Biochemist: What is the target, and where does the binder sit?

Structural biologist: It is the beta subunit of sulfopyruvate decarboxylase from Methanothermobacter thermautotrophicus. The site comprises helices, a short strand and adjoining loops. Every structure and outcome here is computed, and none is measured.

Biochemist: The target sequence is: MMLERIEAIERITGVLEDELVICNLGFPSRELYSIRDSPRHFYMLGSMGMASSIGLGLALSQERRVVVLDGDGSILMNLGGLVTAAAQSPGNLIIVLLDNRCYATTGSQCTYADVIDLGAVAESMGFNVIRFADDLNFEQALAMDGPVFAHVPVKPGNADVPVIDLDAEEIIERFIKEVRGATED

The starting 80-residue minibinder is: SDGRPRDLVFGALANNPHLPKFADAIQKLVDAGLSDDDLMLAFLALYNLVSDKMDAGYPDDDEEVNKKIESTVLDFFLNN

Predicted complex (target, then binder):
């Protein structure tokens, strides 16, 4: 059974401990914030397509695992970023595709397969790919060697959640302190 | 040389239509001795602050907003 995006985010982030989360702009970030908020969360405020590139930069610049919560539109805007991530091959990067173009499937297959299979694209670039087709057990992705591309089909639509009640400076300041402070602890 | 975080930061500045004007501020952090890892964090701060102001409708060339963004980023890393 296909999950709502907010349910998928809840299950994914519910098994994380110290991982950094880069969350795509808009409703995905609002949904994450409404489930749970953390200084480890970087809620993106602009420009589709940058989530995977930012995630790569963080994975290369510090030791903690980086989980990127991204969408199919965002990944399509920057396929070159996926190539770069695969080529750099960071062991601590997981890119999660929350793929809402799988609606109307009657099994584990996406109806979007006629246009592009982003999991297959990522695999051809060198990612270790996991496809979630039924119960979302994200520990399976956490157990894989990076870089990981996790395909998560979700229903289209947005949860009825409020805007994030943090300003941009707060999001950034908390995140910077968390990343820098974790190395001191 | 691997120089990946620094190369990624300056490459990202050059390839974004809204960020090249902040290259001098990032260079100030380099000249102050920030690590490549901290430069990546400085880029993240810059990126999100710029994106937030543009989403709020401020023009790209608003000098007061741009100066505030620069000072916020510099203060995160130089005044602690």
């Amino acid at each position: 059974m296909m999950l709502e995006r907010i349910e998928a985010i809840e299950r994914i982030t519910g098994v994380l401990e110290d991982e950094l989360v880069i969350c795509n702009l808009g409703f995905p970030s609002r949904e994450l914030y409404s489930i749970r908020d953390s200084p480890r969360h970087f809620y993106m405020l602009g420009s589709m397509g940058m989530a995977s590139s930012i995630g790569l930069g963080l994975a290369l610049s510090q030791e903690r695992r980086v989980v990127v919560l991204d969408g199919d539109g965002s990944i399509l805007m920057n396929l070159g970023g996926l190539v770069t991530a695969a080529a750099q091959s960071p062991g601590n990067l997981i890119i999660v595709l929350l793929d809402n173009r799988c609606y109307a499937t009657t099994g584990s297959q996406c109806t979007y397969a006629d246009v592009i299979d982003l999991g297959a694209v990522a695999e051809s670039m060198g990612f270790n790919v996991i496809r979630f087709a039924d119960d979302l057990n994200f520990e399976q992705a956490l157990a894989m060697d990076g870089p990981v591309f996790a395909h998560v089909p979700v229903k289209p639509g947005n949860a009825d959640v409020p805007v994030i009640d943090l300003d941009a400076e707060e999001i950034i300041e908390r995140f910077i302190k968390e990343v820098r402070g974790a190395t001191e602890d | 040389s691997d120089g990946r975080p620094r190369d990624l930061v300056f490459g990202a500045l050059a390839n974004n239509p809204h960020l090249p004007k902040f290259a001098d501020a990032i260079q100030k952090l380099v000249d102050a001795g920030l690590s490549d890892d901290d430069l990546m964090l400085a880029f993240l701060a810059l990126y999100n602050l710029v994106s937030d102001k543009m989403d709020a409708g401020y023009p790209d060339d608003d000098e007061e907003v741009n100066k505030k963004i620069e000072s916020t980023v510099l203060d995160f890393f130089l005044n602690n």

Binder Leu8 grazes target Gly57 and Leu60, Met40 touches Gly57 and Ser61, and Leu44 nestles among Phe42, Ile54, Leu58 and Phe175. Is changing leucine 8 to serine, methionine 40 to glutamine and leucine 44 to tryptophan likely to make it stickier?

Structural biologist: No, likely far less sticky. No reliable pose emerges, so contacts cannot explain why.

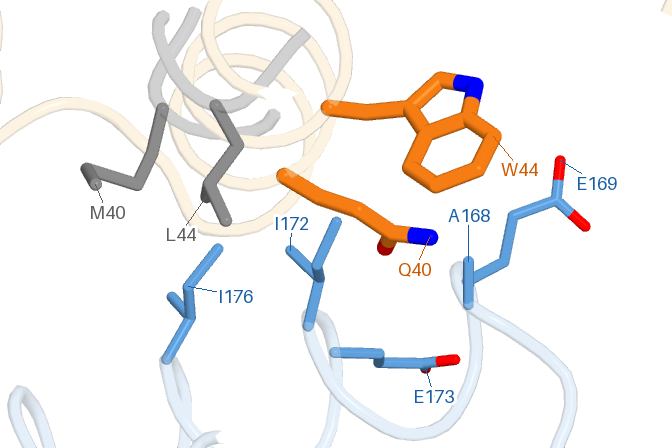
Leucine 44 to tryptophan and methionine 40 to glutamine, with the old binder overlaid on the new pose, old side chains gray, new ones orange, and target residues, including Ile172 and Ile176, blue. Each close-up shows one of several predicted models, with close polar atoms joined by dashes; only those that persist from model to model count as bonds in the text.

Biochemist: Binder Asp37 touches target Ser61, and Asp52 touches Leu45 and Ala168. Does changing aspartate 37 to glutamine, leucine 44 to tryptophan and aspartate 52 to valine compromise recognition?

Structural biologist: Yes, predicted recognition suffers. Trp44 reaches target Ile22 and Met44 but leaves Phe175, Gln37 hydrogen-bonds to Thr183, and Val52 makes little contact. Tryptophan may be too bulky, though it isn't tested alone.

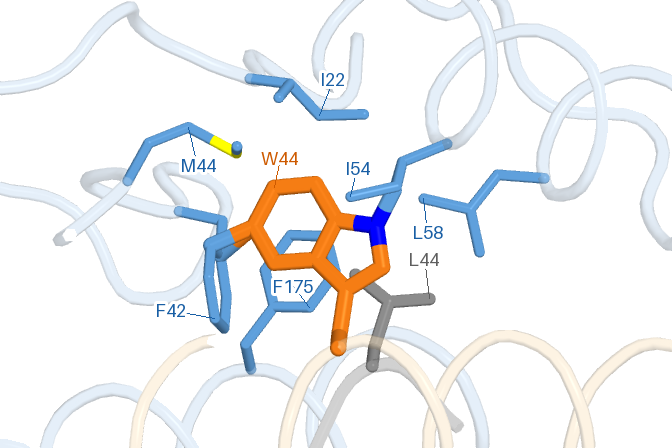
Leucine 44 to tryptophan, with target Phe42, Ile54, Leu58 and Phe175.

Biochemist: Binder Ala45 skims target Ile172 and Ile176, and Asn80 skims Arg180. What is your estimate for alanine 45 to phenylalanine, aspartate 52 to methionine and asparagine 80 to serine?

Structural biologist: Binding weakens greatly, by this estimate. The variant has no dependable placement, leaving the cause open.

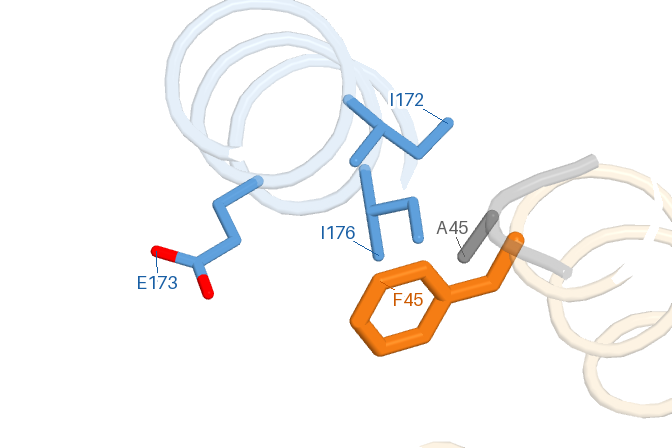
Alanine 45 to phenylalanine, with target Ile172, Glu173 and Ile176.

Biochemist: Binder Arg4 hydrogen-bonds to target Gln88, Tyr47 bonds to the Gly46 and Ser47 backbone, and Phe77 touches Ile176. Is binding better or worse with arginine 4 to leucine, tyrosine 47 to leucine and phenylalanine 77 to tyrosine?

Structural biologist: Worse, as modelled. Tyr77 reaches target Arg180, but neither leucine can make those hydrogen bonds, which may contribute.

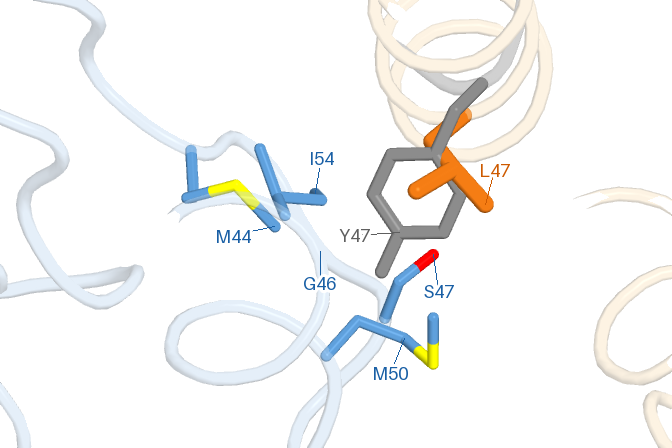
Tyrosine 47 to leucine, with target Ser47, Met50 and Ile54.

Biochemist: Binder Asn48 touches target Phe42, Leu45 and Ile172 and bonds to the Tyr43 and Leu45 backbone. Is asparagine 48 to methionine likely to hurt?

Structural biologist: No, it is predicted to help, and this becomes the working design. Met48 gives up the hydrogen bonds but adds target Ala168 and Ile171. A longer side chain probably fills this largely nonpolar hollow better.

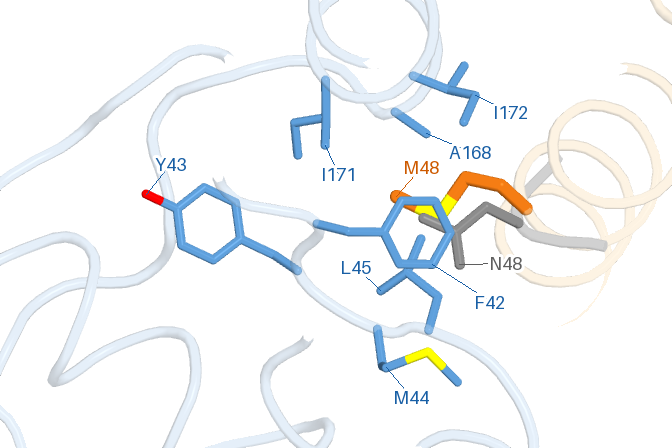
Asparagine 48 to methionine, with target Phe42, Leu45, Ala168 and Ile171.

Biochemist: Binder Ala45 still hardly reaches target Ile172 and Ile176. Would alanine 45 to tyrosine make the binder stickier?

Structural biologist: Yes, likely stickier, so it stays. Tyr45 lies against target Ile172, Glu173 and Ile176 and hydrogen-bonds to Glu173. A ring with a polar tip seems suited to this greasy helix face with its acidic edge.

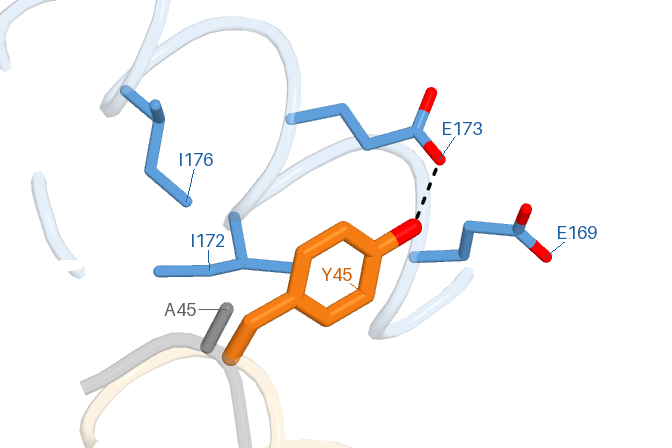
Alanine 45 to tyrosine, with target Ile172, Glu173 and Ile176.

Biochemist: Binder Leu13 touches target Met50, Phe76 touches Glu173, Ile176 and Lys177, and Phe77 touches Ile176. Do leucine 13 to isoleucine, phenylalanine 76 to tyrosine and phenylalanine 77 to glutamine compromise recognition?

Structural biologist: Yes, severely, in the prediction. None of the new residues holds a stable contact, and binder Tyr45 loses its hydrogen bond. Lost nonpolar packing is a plausible cause.

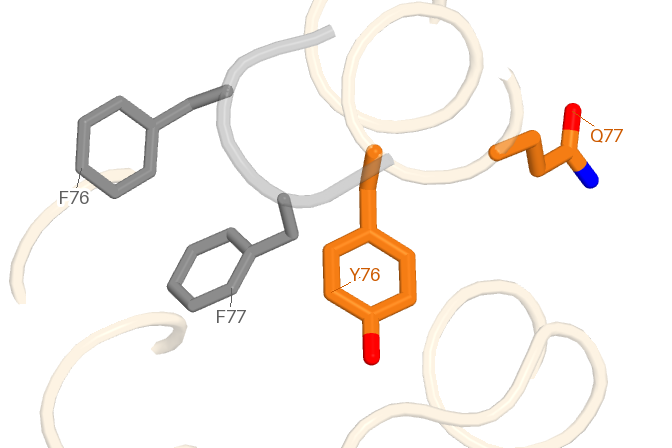
Phenylalanine 76 to tyrosine and phenylalanine 77 to glutamine, with the old binder overlaid on the new pose and no target residue near enough to draw.

Biochemist: Binder Pro5 grazes target Leu60, and Asp38 pairs with Arg180. Do proline 5 to leucine, aspartate 38 to tyrosine and phenylalanine 76 to arginine strengthen, weaken or preserve binding?

Structural biologist: They strengthen it, by this estimate, and all carry forward. Leu5 meets target Gly57 and Ser61, Tyr38 rests on Arg180, and Arg76 forms a salt bridge with Glu173. Binder Asp37 takes over the Arg180 pairing. Both packing and charge may contribute.

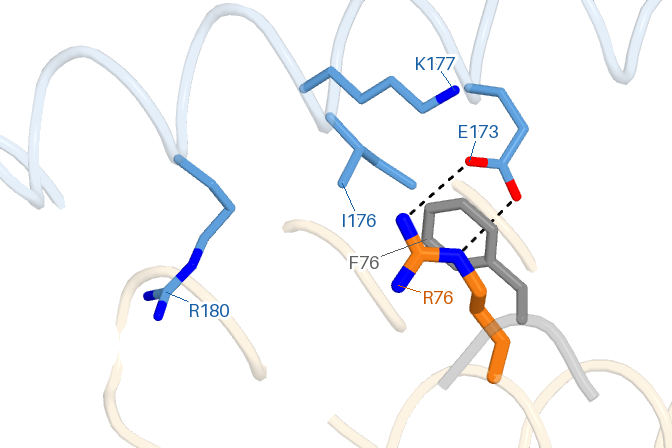
Phenylalanine 76 to arginine, with target Glu173, Ile176 and Lys177.

Biochemist: Binder Tyr38 and Tyr45 sit as described, while Thr72 skims target Glu169. Tell me whether tyrosine 38 to aspartate, tyrosine 45 to histidine and threonine 72 to histidine leave binding better or worse.

Structural biologist: Neither; predicted binding is about equal, so the working design stands. Asp38 pairs with target Arg180, and both histidines hydrogen-bond to Glu169. His45 still covers Ile172 and Ile176, suggesting another polar ring can serve.

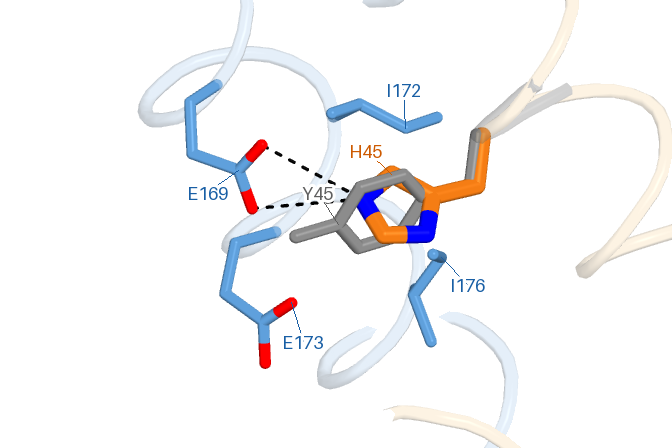
Tyrosine 45 to histidine, with target Glu169, Ile172 and Ile176.

Biochemist: Binder Leu5 touches target Gly57 and Ser61, and Asn16 brushes Ser47. Would leucine 5 to valine, asparagine 16 to aspartate and tyrosine 38 to aspartate hurt?

Structural biologist: No, the modelled interaction stays about the same, and none is adopted. Val5 touches target Leu60 and Ser61, Asp16 remains peripheral, and Asp38 replaces Asp37 as Arg180's partner. These look like even trades.

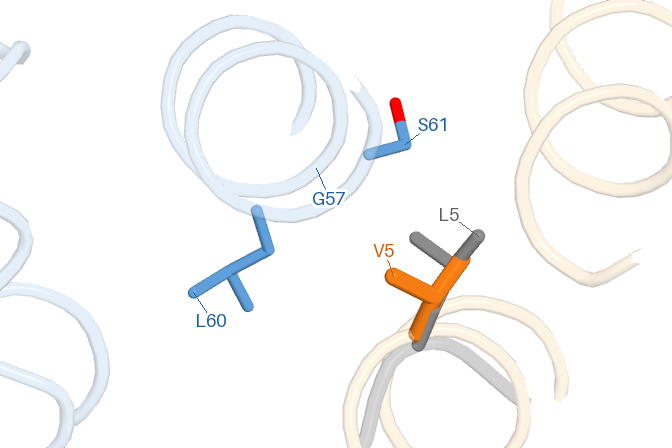
Leucine 5 to valine, with target Gly57, Leu60 and Ser61.

Biochemist: Binder Ala12 just reaches target Met50. Are leucine 5 to valine, alanine 12 to methionine and tyrosine 38 to aspartate likely to make it stickier?

Structural biologist: Yes, likely stickier, giving a new working design. Met12 spreads over target Met50, Ser53 and Ile54. The other two substitutions also appear in the previous, neutral variant, so this added packing probably explains the gain.

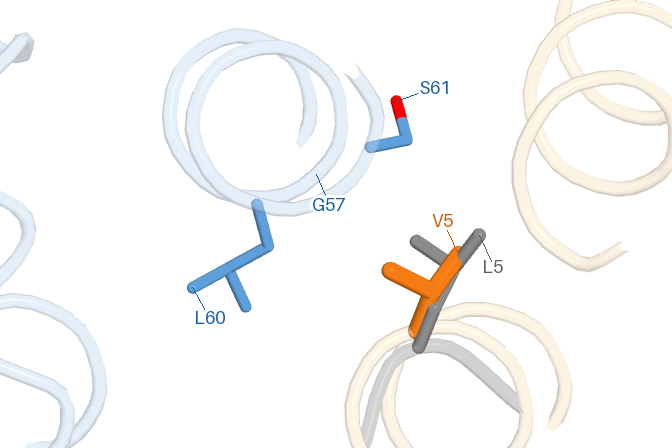
Leucine 5 to valine in this variant, with target Gly57, Leu60 and Ser61.

Biochemist: Binder Met48 contacts target Phe42, Leu45, Ala168, Ile171 and Ile172. Does methionine 48 to glutamine compromise recognition?

Structural biologist: No, predicted recognition is essentially unaffected, and methionine stays. Gln48 loses target Ile171 but keeps the rest and bonds to the Tyr43 backbone. Both residues are longer than asparagine, so reach may matter more than greasiness.

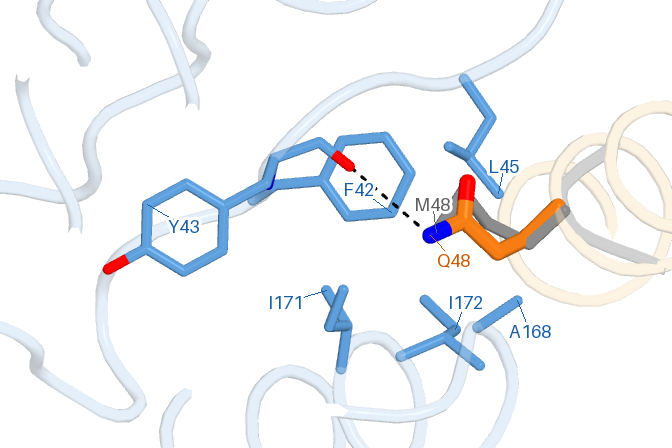
Methionine 48 to glutamine, with target Phe42, Tyr43 and Ala168.

Biochemist: Binder Val5 sits by target Leu60, Met12 by Met50, and Tyr45 now bonds to Glu169 and Glu173. Your estimate for valine 5 to tyrosine, methionine 12 to glutamine and tyrosine 45 to valine?

Structural biologist: Computed binding is far weaker. Tyr5 and Gln12 gain backbone hydrogen bonds, but Gln12 abandons target Met50 and Ile54, and Val45 retains only Ile172. The new bonds apparently cannot repay those losses.

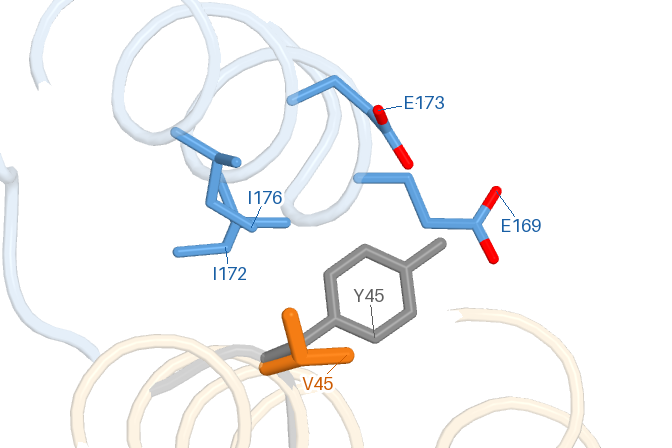
Tyrosine 45 to valine, with target Glu169, Ile172, Glu173 and Ile176.

Biochemist: Binder Tyr47 touches target Met44, Leu45, Met50 and Ile54 and bonds to the loop backbone. Is tyrosine 47 to isoleucine better or worse?

Structural biologist: Neither; modelled binding is about equal, and tyrosine remains. Ile47 touches only target Phe42, so the contacts don't explain the tie, though it suggests those hydrogen bonds are dispensable.

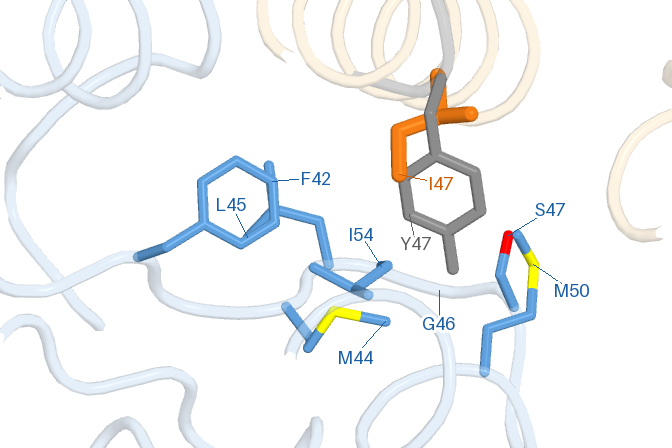
Tyrosine 47 to isoleucine, with target Phe42, Met44, Leu45 and Met50.

Biochemist: Binder Val5 touches target Leu60 and Ser61, Leu8 touches Leu56, and Leu44 occupies its original pocket. Would valine 5 to isoleucine, leucine 8 to threonine and leucine 44 to tryptophan hurt?

Structural biologist: Yes, a large loss is expected. Ile5 keeps its partners and Thr8 bonds to target Gln88, but Trp44 loses Phe42, while binder Met40 leaves Ile54 and Leu58. Each Trp44 variant fares poorly, suggesting crowding, although other substitutions always accompany it.

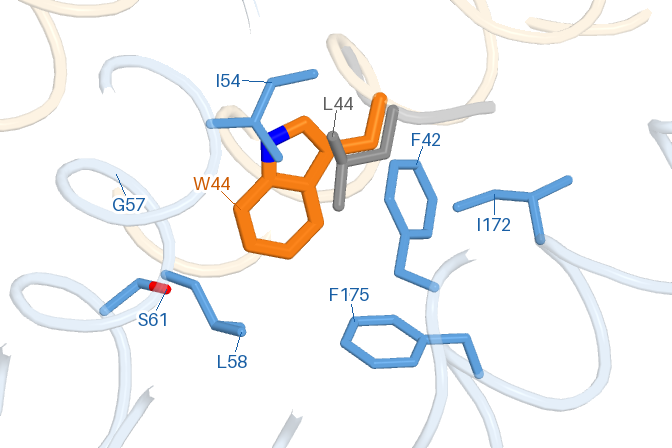
Leucine 44 to tryptophan, with target Phe42, Ile54, Gly57 and Leu58.

Biochemist: Binder Leu8 rests on target Leu56, Asp37 on Ser61, and Asp55 brushes Leu45 and Gly46. Would leucine 8 to valine, aspartate 37 to glutamate and aspartate 55 to arginine make it stickier?

Structural biologist: Yes, slightly, in the prediction, and all are kept. Val8 holds target Leu56, Glu37 reaches Val179, and Arg55 lies on Leu45. The longer charged side chains may add a little packing through their carbon stems.

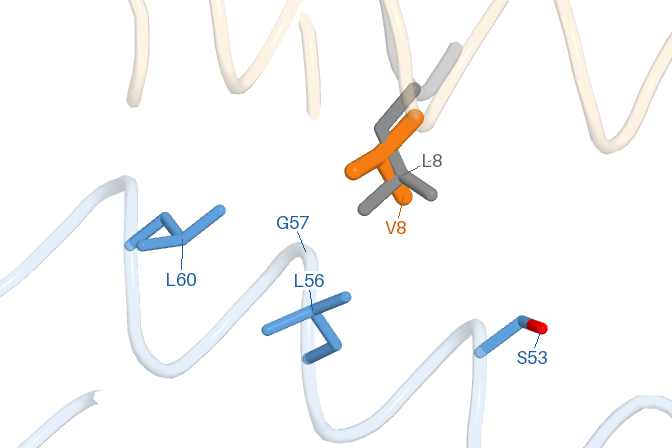
Leucine 8 to valine, with target Ser53, Leu56 and Leu60.

Biochemist: Binder Asp52 touches target Ala168, Arg55 touches Leu45, and Arg76 pairs with Glu173 but lies near Arg180. Do aspartate 52 to alanine, arginine 55 to glutamate and arginine 76 to phenylalanine compromise recognition?

Structural biologist: No, predicted recognition is about the same, so the working design stands. Ala52 makes little contact, Glu55 keeps target Leu45, and Phe76 meets Ile176. New packing and relief from charge repulsion may offset the lost salt bridge.

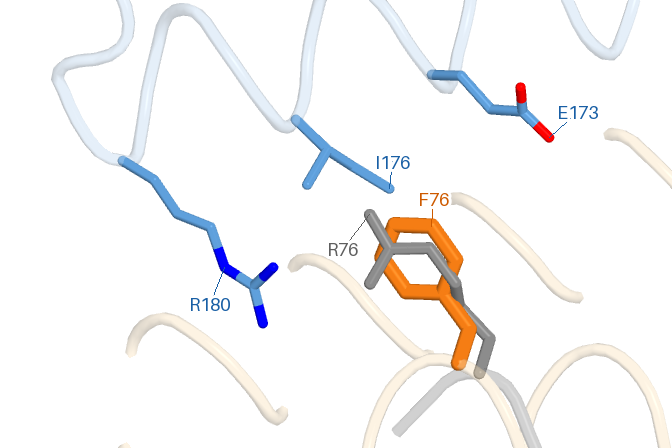
Arginine 76 to phenylalanine, with target Glu173, Ile176 and Arg180.

Biochemist: Which design ranks best overall?

Structural biologist: The one carrying Val5, Val8, Met12, Glu37, Tyr45, Met48, Arg55 and Arg76. It is predicted to bind far better than the start, with a confidently modelled interface.

Its sequence is: SDGRVRDVVFGMLANNPHLPKFADAIQKLVDAGLSDEDLMLAFLYLYMLVSDKMRAGYPDDDEEVNKKIESTVLDRFLNN

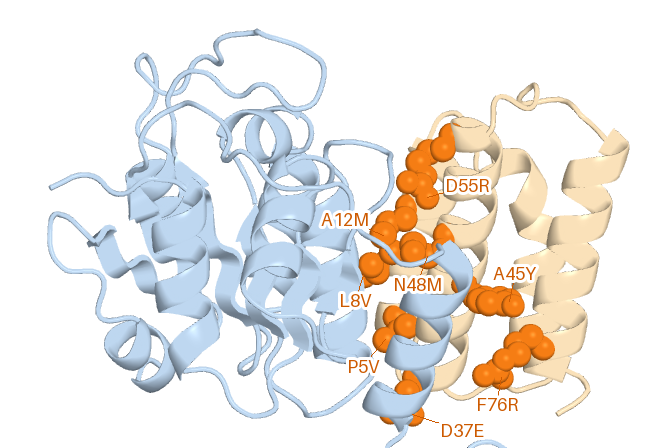
The final complex, with the target pale blue, the binder pale orange and side chains that differ from the start as orange spheres.

Biochemist: What does this target want from a binder?

Structural biologist: The predictions favor broad nonpolar packing from the binder's third helix, through Met40, Leu41 and Leu44. Position 48 prefers a long, flexible residue such as methionine or glutamine. Position 45 suits a polar ring against target Ile172, although its hydrogen bonds do not persist in the best design. From the first helix, methionine at 12 appears to help by covering target Met50 and Ile54.

Around that core, the best design pairs binder Asp38 with target Arg180 and binder Arg76 with target Glu173, but positions 38, 47, 55 and 76 tolerate alternatives. On the evidence of combined substitutions, the predictions disfavor tryptophan at 44, small polar residues at 8, and stripping away packing at 12, 45 or the 76 and 77 pair.